The target was a STAS/SEC14 domain-containing protein from Bacteroidota, and the binder was a nanobody, a single antibody domain that contacts its target mainly through three loops, CDR1 to CDR3. Everything here was computed, not measured: a model predicted the structure of each complex, and each change was judged by comparing how favorably the model rated the interface with and without it.

Target sequence: MEVTIDDQDGVIMRRFSGEVCFEDMIESWNRLLTSYPNLKQYKGILTNFLEADIKHEDNNLNGIVEFLKGYLDQLKDLKIAIVMDTPMVTNTIIVGQRVKSLQIKPFSTVEAALQWIEN

Starting nanobody sequence: QVQLQESGGGLVQAGGSLRLSCAASGRTSSIYNMGWFRQAPGTEREFVAAILVSDGSTYYADSVKGRFTISIDKAKNTVYLQMNSLKPEDTAVYYCAAQERGGSGRPKAYWGQGTQVTVSS

This is the structural model for those sequences.
Amino acid sequence: MEVTIDDQDGVIMRRFSGEVCFEDMIESWNRLLTSYPNLKQYKGILTNFLEADIKHEDNNLNGIVEFLKGYLDQLKDLKIAIVMDTPMVTNTIIVGQRVKSLQIKPFSTVEAALQWIEN
Amino acid sequence: QVQLQESGGGLVQAGGSLRLSCAASGRTSSIYNMGWFRQAPGTEREFVAAILVSDGSTYYADSVKGRFTISIDKAKNTVYLQMNSLKPEDTAVYYCAAQERGGSGRPKAYWGQGTQVTVSS
């Protein structure tokens, strides 16, 4: 598993490749929050899973929801786009509906995600 | 592998109803959720509804809440979408989707072939 975190034109980009588990996702969020202490300067965060093979277990959704609830103050004003092109986007929808104070939306392409973040 | 077979699409007048069905076959014991997406020409595929197999909890897009109902027959591994009060804006190809839990190096999520729903004004 590899993850890169950088920013361009006011958008923070997380890009995953290879096998990705729940712990990898949380670790990368912690890296992002440490590397970007002032999120208010940014338009949004784009997470790219197009090259990732995500391992999902039934209870991982609860874990992701609880993690995000711990960071609502830092994240509440950002547009958070998740890019993946499989039916696994349903998990993103469920997380977004369970943490409605955050703006989390799935997209099938990076272009569509960037367009949403900039609008 | 899992195969998804959709049925029930067609032409209906605005205000009418349709019921879509999606039967899953093959290695179905690991299916975690099933649901529906739709796509109109020139747009991205959008989420419509999903149901978790384990506890029956349901999730809907805001645009369909109160008009559409998702349900599941676990014995038949078949998910249904009851669409009431249809609007021309509901016109799209509707895709069944299924996600299985776990598993590295093999497909974990599946699309159906799609069924056309056309709502005339």

Residues were numbered sequentially along each chain, so nanobody numbers may differ from standard antibody schemes.

The site on the target centered on a helical stretch from Pro87 to Arg98, which offered greasy side chains (Met88, Val89, Ile93, Ile94) beside polar ones (Thr90, Asn91, Gln97). Next to it lay a loop with Lys55, His56 and Glu57, leading into a helix with Asp58 and Leu61. Glu19 and the Ser108-Thr109 loop lay at the edges. In the starting model, the nanobody's framework residues Phe37, Phe47 and Trp111 packed on the greasy parts, while Glu44 hydrogen-bonded to Ser108. The starting design was the first reference.

## Variant 1: D55S + Q99F + R101I

Asp55, in CDR2, had no steady contact with the target. In CDR3, Gln99 packed against target Met88, and Arg101 formed a salt bridge with target Asp58. Together, the three changes were expected to reduce affinity by a large margin, so the starting design remained the reference. The model did not settle on a reliable position for the new side chains, so their contacts could not be read. One likely factor was that isoleucine has no charge to pair with Asp58, but the three effects could not be separated.

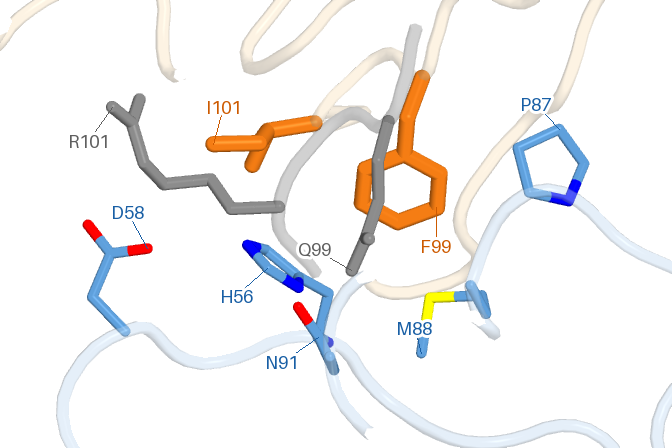
Q99F and R101I near target residues His56, Asp58, Pro87, Met88 and Asn91, with the old side chains gray, the new ones orange and the target's residues blue. The close-ups each come from a single predicted structure, whose polar contacts are dashed; the description keeps to bonds found in a majority of the models.

## Variant 2: Y59T

Tyr59, in CDR2, packed on target Ile94 and Gln97. By the model, the threonine variant was far less likely to bind, and the reference did not change. The new side chain had no dependable placement. Because this change was made alone, the predicted loss belonged to it. Threonine is smaller and lacks an aromatic ring, so it probably covered less of the helix.

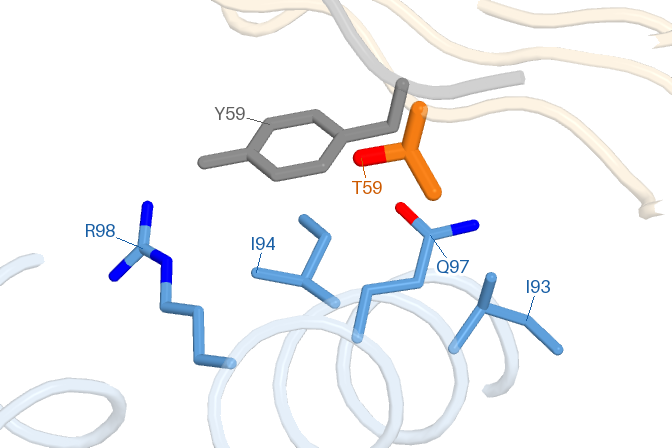
Y59T near target residues Ile93, Ile94, Gln97 and Arg98.

## Variant 3: N33H + Y59N

Asn33, in CDR1, only grazed target Thr90 and Asn91, while Tyr59 again supplied packing on Ile94 and Gln97. The pair was predicted to destabilize the complex strongly, and the starting design was kept. Neither new side chain was placed reliably. Asparagine, small and polar, was probably a poor substitute for tyrosine's broad ring, though the histidine may have contributed too.

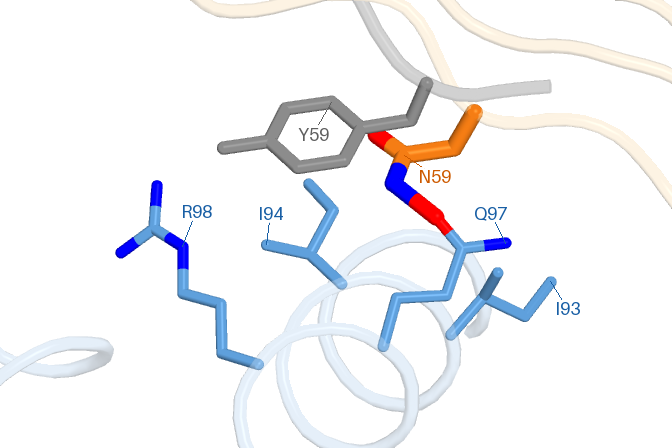
Y59N near target residues Ile93, Ile94, Gln97 and Arg98.

## Variant 4: Y32L + Y59H + A97Q

Tyr32, in CDR1, packed on target His56, Asp58 and Leu61. Tyr59 covered Ile94 and Gln97, and Ala97, in CDR3, packed on Pro87. A large drop in affinity was expected from this trio, which left the reference as it was. The model gave no trustworthy positions for the replacements. Histidine is aromatic but smaller and more polar than tyrosine, which may have weakened the packing at position 59. The shares of the other two changes remained unknown.

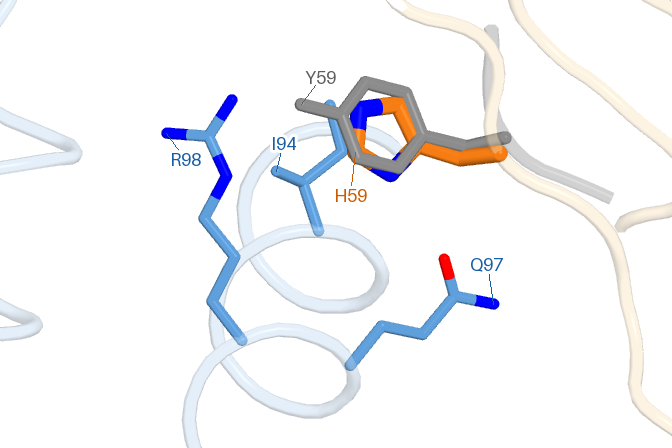
Y59H near target residues Ile94, Gln97 and Arg98.

## Variant 5: Y32R + N33D

The reference still had Tyr32 packed on His56, Asp58 and Leu61, with Asn33 just grazing Thr90 and Asn91. With both residues changed, the complex was predicted to be more stable, and this variant became the reference. Arg32 packed on His56 and hydrogen-bonded to Asn91, while Asp33 made only slight contact with Thr90. Nanobody Phe47 also gained packing on Thr90, although backbone hydrogen bonds from Tyr60 to Gln97 and from Gly102 to His56 disappeared. Arginine's long, polar side chain probably helped by reaching Asn91, but the pair was not tested separately here.

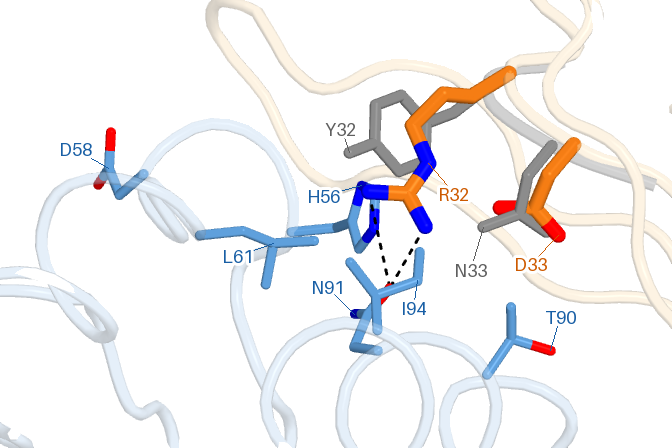
Y32R and N33D near target residues His56, Asp58, Leu61, Thr90, Asn91 and Ile94.

## Variant 6: Q99A + G102S

In the new reference, Gln99 packed on Pro87 and Met88 and hydrogen-bonded to Asn91. Gly102 made only light contact with His56 and Glu57. This variant was much less likely to bind, by the model, and was not carried forward. No reliable contacts could be read for either new residue. Alanine is too short and nonpolar to replace glutamine's hydrogen bond, a probable cost, though the serine could have added its own.

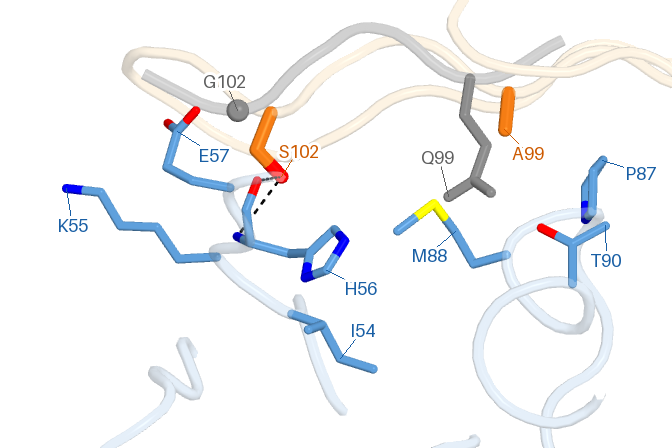
Q99A and G102S near target residues Ile54, Lys55, His56, Glu57, Pro87, Met88 and Thr90.

## Variant 7: Q99L + E100R

Gln99 had the same contacts with Pro87, Met88 and Asn91, and neighboring Glu100 merely skimmed His56. The two changes were expected to reduce affinity greatly, so variant 5 stayed as the reference. Leu99 still packed on Met88 but lost Pro87 and Asn91, Arg100 found no lasting contact, and Phe47 no longer packed on Thr90. Leucine's side chain cannot hydrogen-bond, which probably accounted for part of the loss.

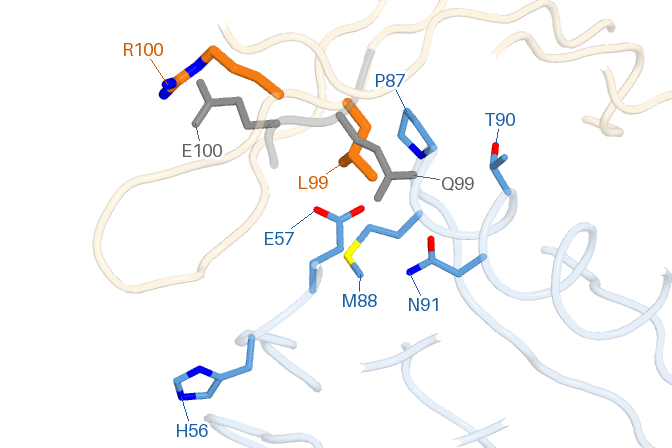
Q99L and E100R near target residues His56, Glu57, Pro87, Met88, Thr90 and Asn91.

## Variant 8: R32Y + Q99R + R101P

Arg32 packed on His56 and hydrogen-bonded to Asn91, and Gln99 contacted Pro87, Met88 and Asn91. Arg101 had no steady target contact in this reference. The triple change was predicted to destabilize the complex severely, and it was dropped. Tyr32 kept only the His56 packing. Arg99 held its hydrogen bond to Asn91, added one to the backbone of Pro87, and packed on Pro87 and Thr90. Elsewhere, Phe37 gained packing on Thr86, Glu44 lost its hydrogen bond to the backbone of Ser108, and Ala97 lost Pro87. The contacts at position 99 therefore did not explain the result; the losses elsewhere may have mattered more.

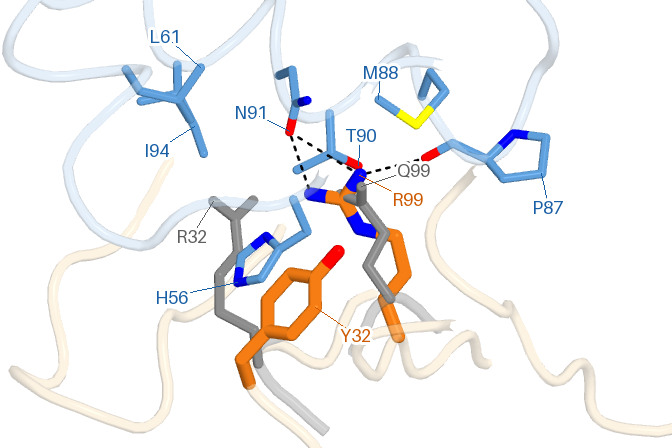
Q99R and R32Y near target residues His56, Leu61, Pro87, Met88, Thr90, Asn91 and Ile94.

## Variant 9: A50T + Q99I + E100Y

Ala50, in CDR2, lightly touched Thr90, Gln99 gripped Pro87, Met88 and Asn91, and Glu100 brushed His56. Here too, the model expected a large reduction in affinity, and the reference held. Thr50 packed on Thr90, and Ile99 kept its packing but not its hydrogen bond to Asn91. Tyr100 made no steady contact. Arg32 gained a hydrogen bond to Thr90 and Phe37 packed on Thr86, while Glu44 lost the backbone of Ser108. The missing polar contacts probably outweighed the added packing.

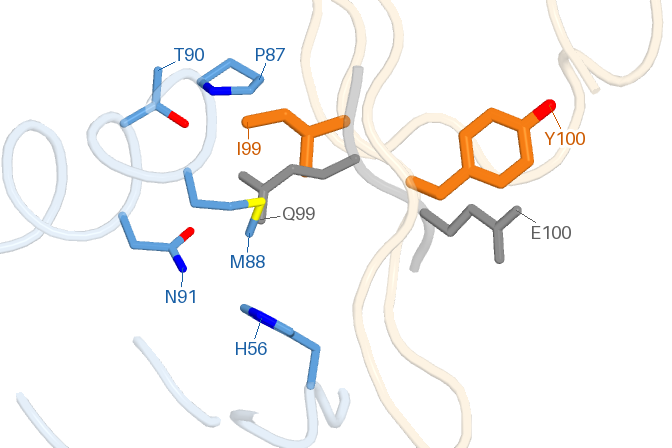
Q99I and E100Y near target residues His56, Pro87, Met88, Thr90 and Asn91.

## Variant 10: P107L

Pro107, in CDR3, packed on target Lys55 and His56. Leucine there was expected to enhance affinity, and this variant became the reference. Leu107 formed a backbone-to-backbone hydrogen bond with His56 and packed on His56 and Glu57. Arg32 and Arg101 both gained salt bridges with Asp58. Against that, Arg106 lost packing on Asp53 and came near the like-charged Lys55. Leucine's backbone is freer to hydrogen-bond than proline's, which may have helped the loop settle against the target.

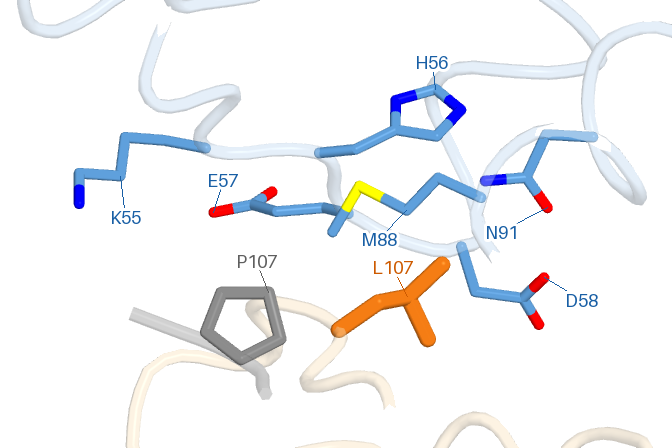
P107L near target residues Lys55, His56, Glu57, Asp58, Met88 and Asn91.

## Variant 11: D33G

Asp33, carried forward from variant 5, only grazed Thr90. Its replacement by glycine left the complex far less likely to bind, by the model, and the reference was unchanged. Gly33 had no steady contact. Leu107 gained packing on Met88, Phe37 lost Pro87, and Arg106 moved away from Lys55. So slight a contact at position 33 did not explain so large a predicted loss.

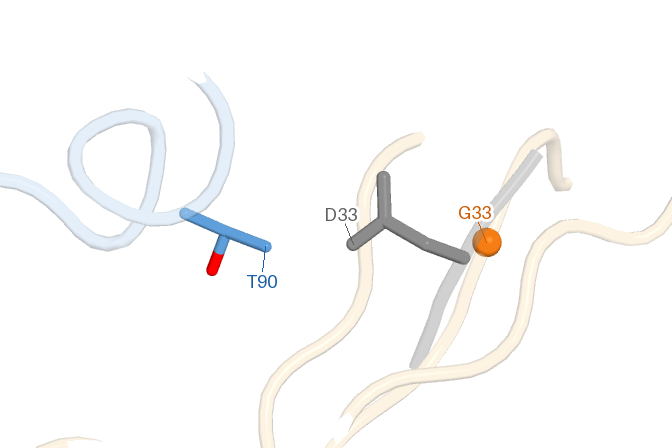
D33G near target residue Thr90.

## Variant 12: R32Y + Q99F

Arg32 now packed on Asp58, formed a salt bridge with it, and hydrogen-bonded to Asn91. Gln99 packed on Met88 and also hydrogen-bonded to Asn91. Changing both was predicted to destabilize the complex by a wide margin, leaving variant 10 as the reference. The new rings were not placed with any certainty. Tyrosine is neutral and could not have kept the salt bridge, a likely part of the cost, but phenylalanine's share could not be isolated.

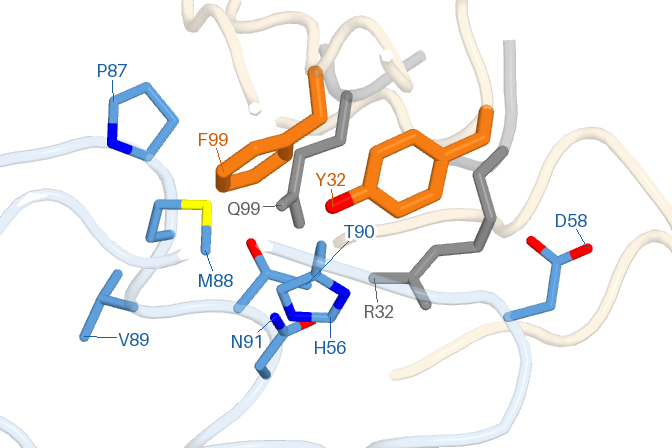
Q99F and R32Y near target residues His56, Asp58, Pro87, Met88, Val89, Thr90 and Asn91.

## Variant 13: S29F + S30G + K108E

Ser29 and Ser30, in CDR1, and Lys108, in CDR3, all lacked steady target contacts. The combination was more likely to bind, by the model, and it became the reference. None of the new residues touched the target steadily either, and Leu107 lost its packing on His56. The contacts did not explain the gain, nor could it be assigned to any one change.

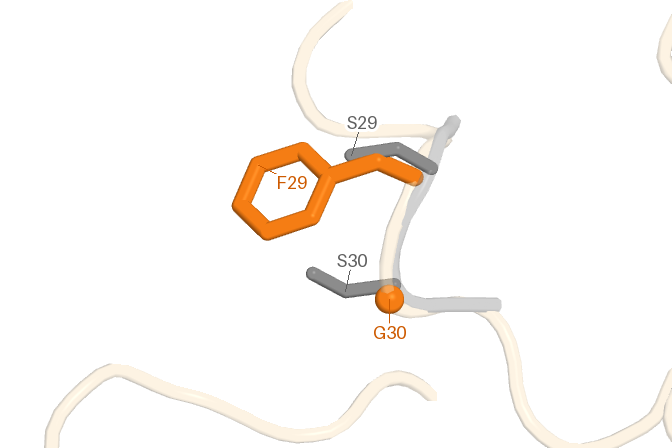
S29F and S30G, with no target residue close enough to be drawn.

## Variant 14: R32G

Arg32 still packed on and paired with Asp58, and hydrogen-bonded to Asn91. Glycine was expected to reduce affinity drastically, so variant 13 stayed in place. Gly32 made no steady contact. Phe37 traded Pro87 for Thr90, Leu52 gained Ile94, and Lys65 came near like-charged Lys100. Glu44 lost packing on Ser108 and its hydrogen bond to the backbone of Thr109. With position 32 changed alone, the likeliest reason was the loss of arginine's charge and reach.

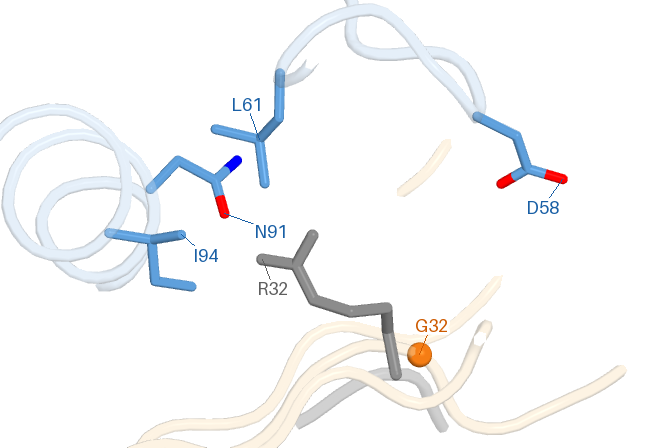
R32G near target residues Asp58, Leu61, Asn91 and Ile94.

## Variant 15: R101Y + A109V

Arg101 packed on Asp58 and formed a salt bridge with it, while Ala109, also in CDR3, packed on Pro87. The pair was predicted to destabilize the complex heavily and was set aside. Tyr101 kept a hydrogen bond to Asp58, and Val109 still packed on Pro87. Gln99 gained packing on Pro87 and a hydrogen bond to its backbone, but Arg32 lost packing on Asp58 and Leu107 lost its backbone bond to His56. Replacing a charged partner for Asp58 with a neutral one probably hurt.

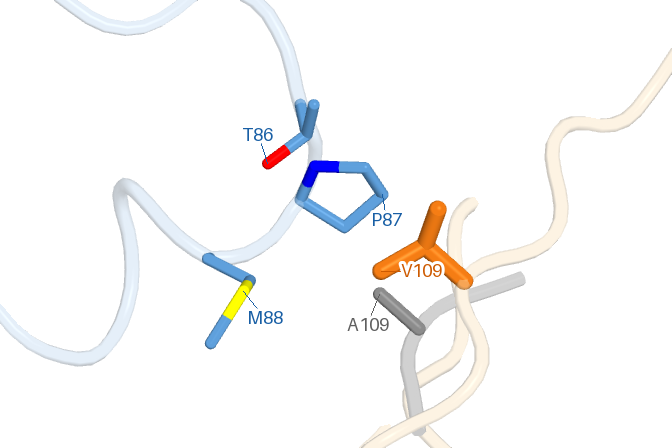
A109V near target residues Thr86, Pro87 and Met88.

## Variant 16: A50L + R106K + Y110L

Ala50 skimmed Thr90, and Tyr110 did the same to Pro87. Arg106, in CDR3, formed a salt bridge with Glu19 and packed on Lys55 despite the like charge. By the model, this variant was much less likely to bind, and the reference stood. Leu50 packed on Thr90 and Ile94, but Lys106 only grazed His56 and Glu57, and Leu110 had no steady contact. Gln99 gained a hydrogen bond to Thr90, while Phe37 lost Pro87 and Phe47 lost Thr90. Lysine kept the positive charge but not the Glu19 pairing, a plausible part of the loss.

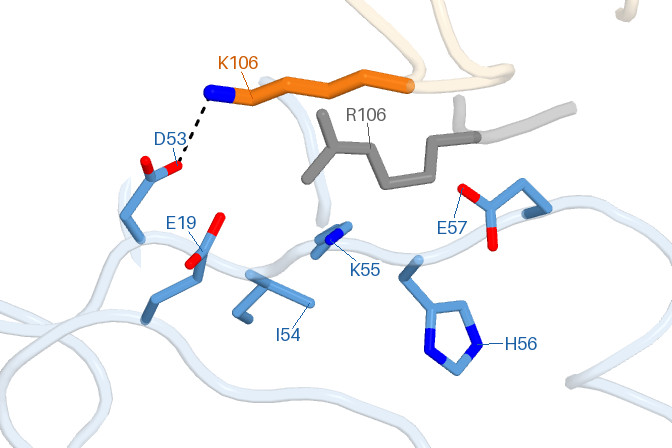
R106K near target residues Glu19, Asp53, Ile54, Lys55, His56 and Glu57.

## The final design

Variant 13 was the overall best, and the model rated it far more likely to bind than the starting design. It carried S29F + S30G + Y32R + N33D + P107L + K108E.

Final nanobody sequence: QVQLQESGGGLVQAGGSLRLSCAASGRTFGIRDMGWFRQAPGTEREFVAAILVSDGSTYYADSVKGRFTISIDKAKNTVYLQMNSLKPEDTAVYYCAAQERGGSGRLEAYWGQGTQVTVSS

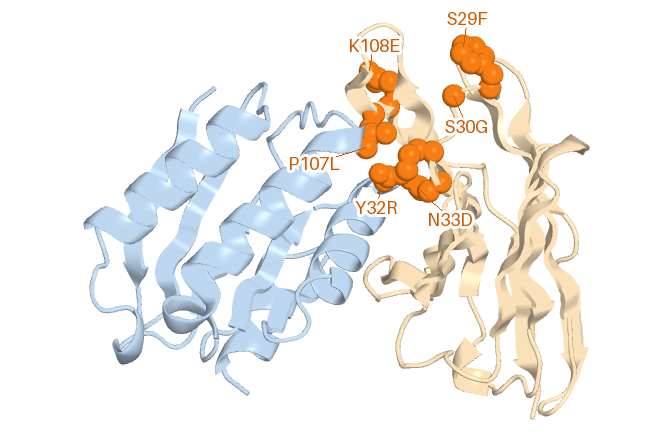
The whole final complex, with the target pale blue, the binder pale orange and the side chains that differ from the start shown as orange spheres.

## What this target wanted from a binder

The predictions favored positive charge facing Asp58. Arginine at position 32 had the clearest support, since glycine alone was predicted to be costly there. Arginine at 101 was also worth keeping, though its replacements were tested only in company. The same doubt applied to Arg106, which paired with Glu19.

Against the greasy helix, the predictions favored a large aromatic at position 59: threonine alone failed to replace tyrosine, and asparagine and histidine fared no better in combinations. Phe37, Phe47 and Trp111 added packing and were never varied.

Glutamine was the safest choice at position 99. Every variant replacing it was rated far worse, but always with other changes, and arginine's result showed that keeping the Asn91 hydrogen bond was not enough. Leucine suited position 107 better than proline. Aspartate was favored over glycine at 33, for reasons the contacts did not show.

The predictions advised against trimming Arg32 or Tyr59, and against assuming that extra packing, as at position 50, would make up for polar contacts lost elsewhere.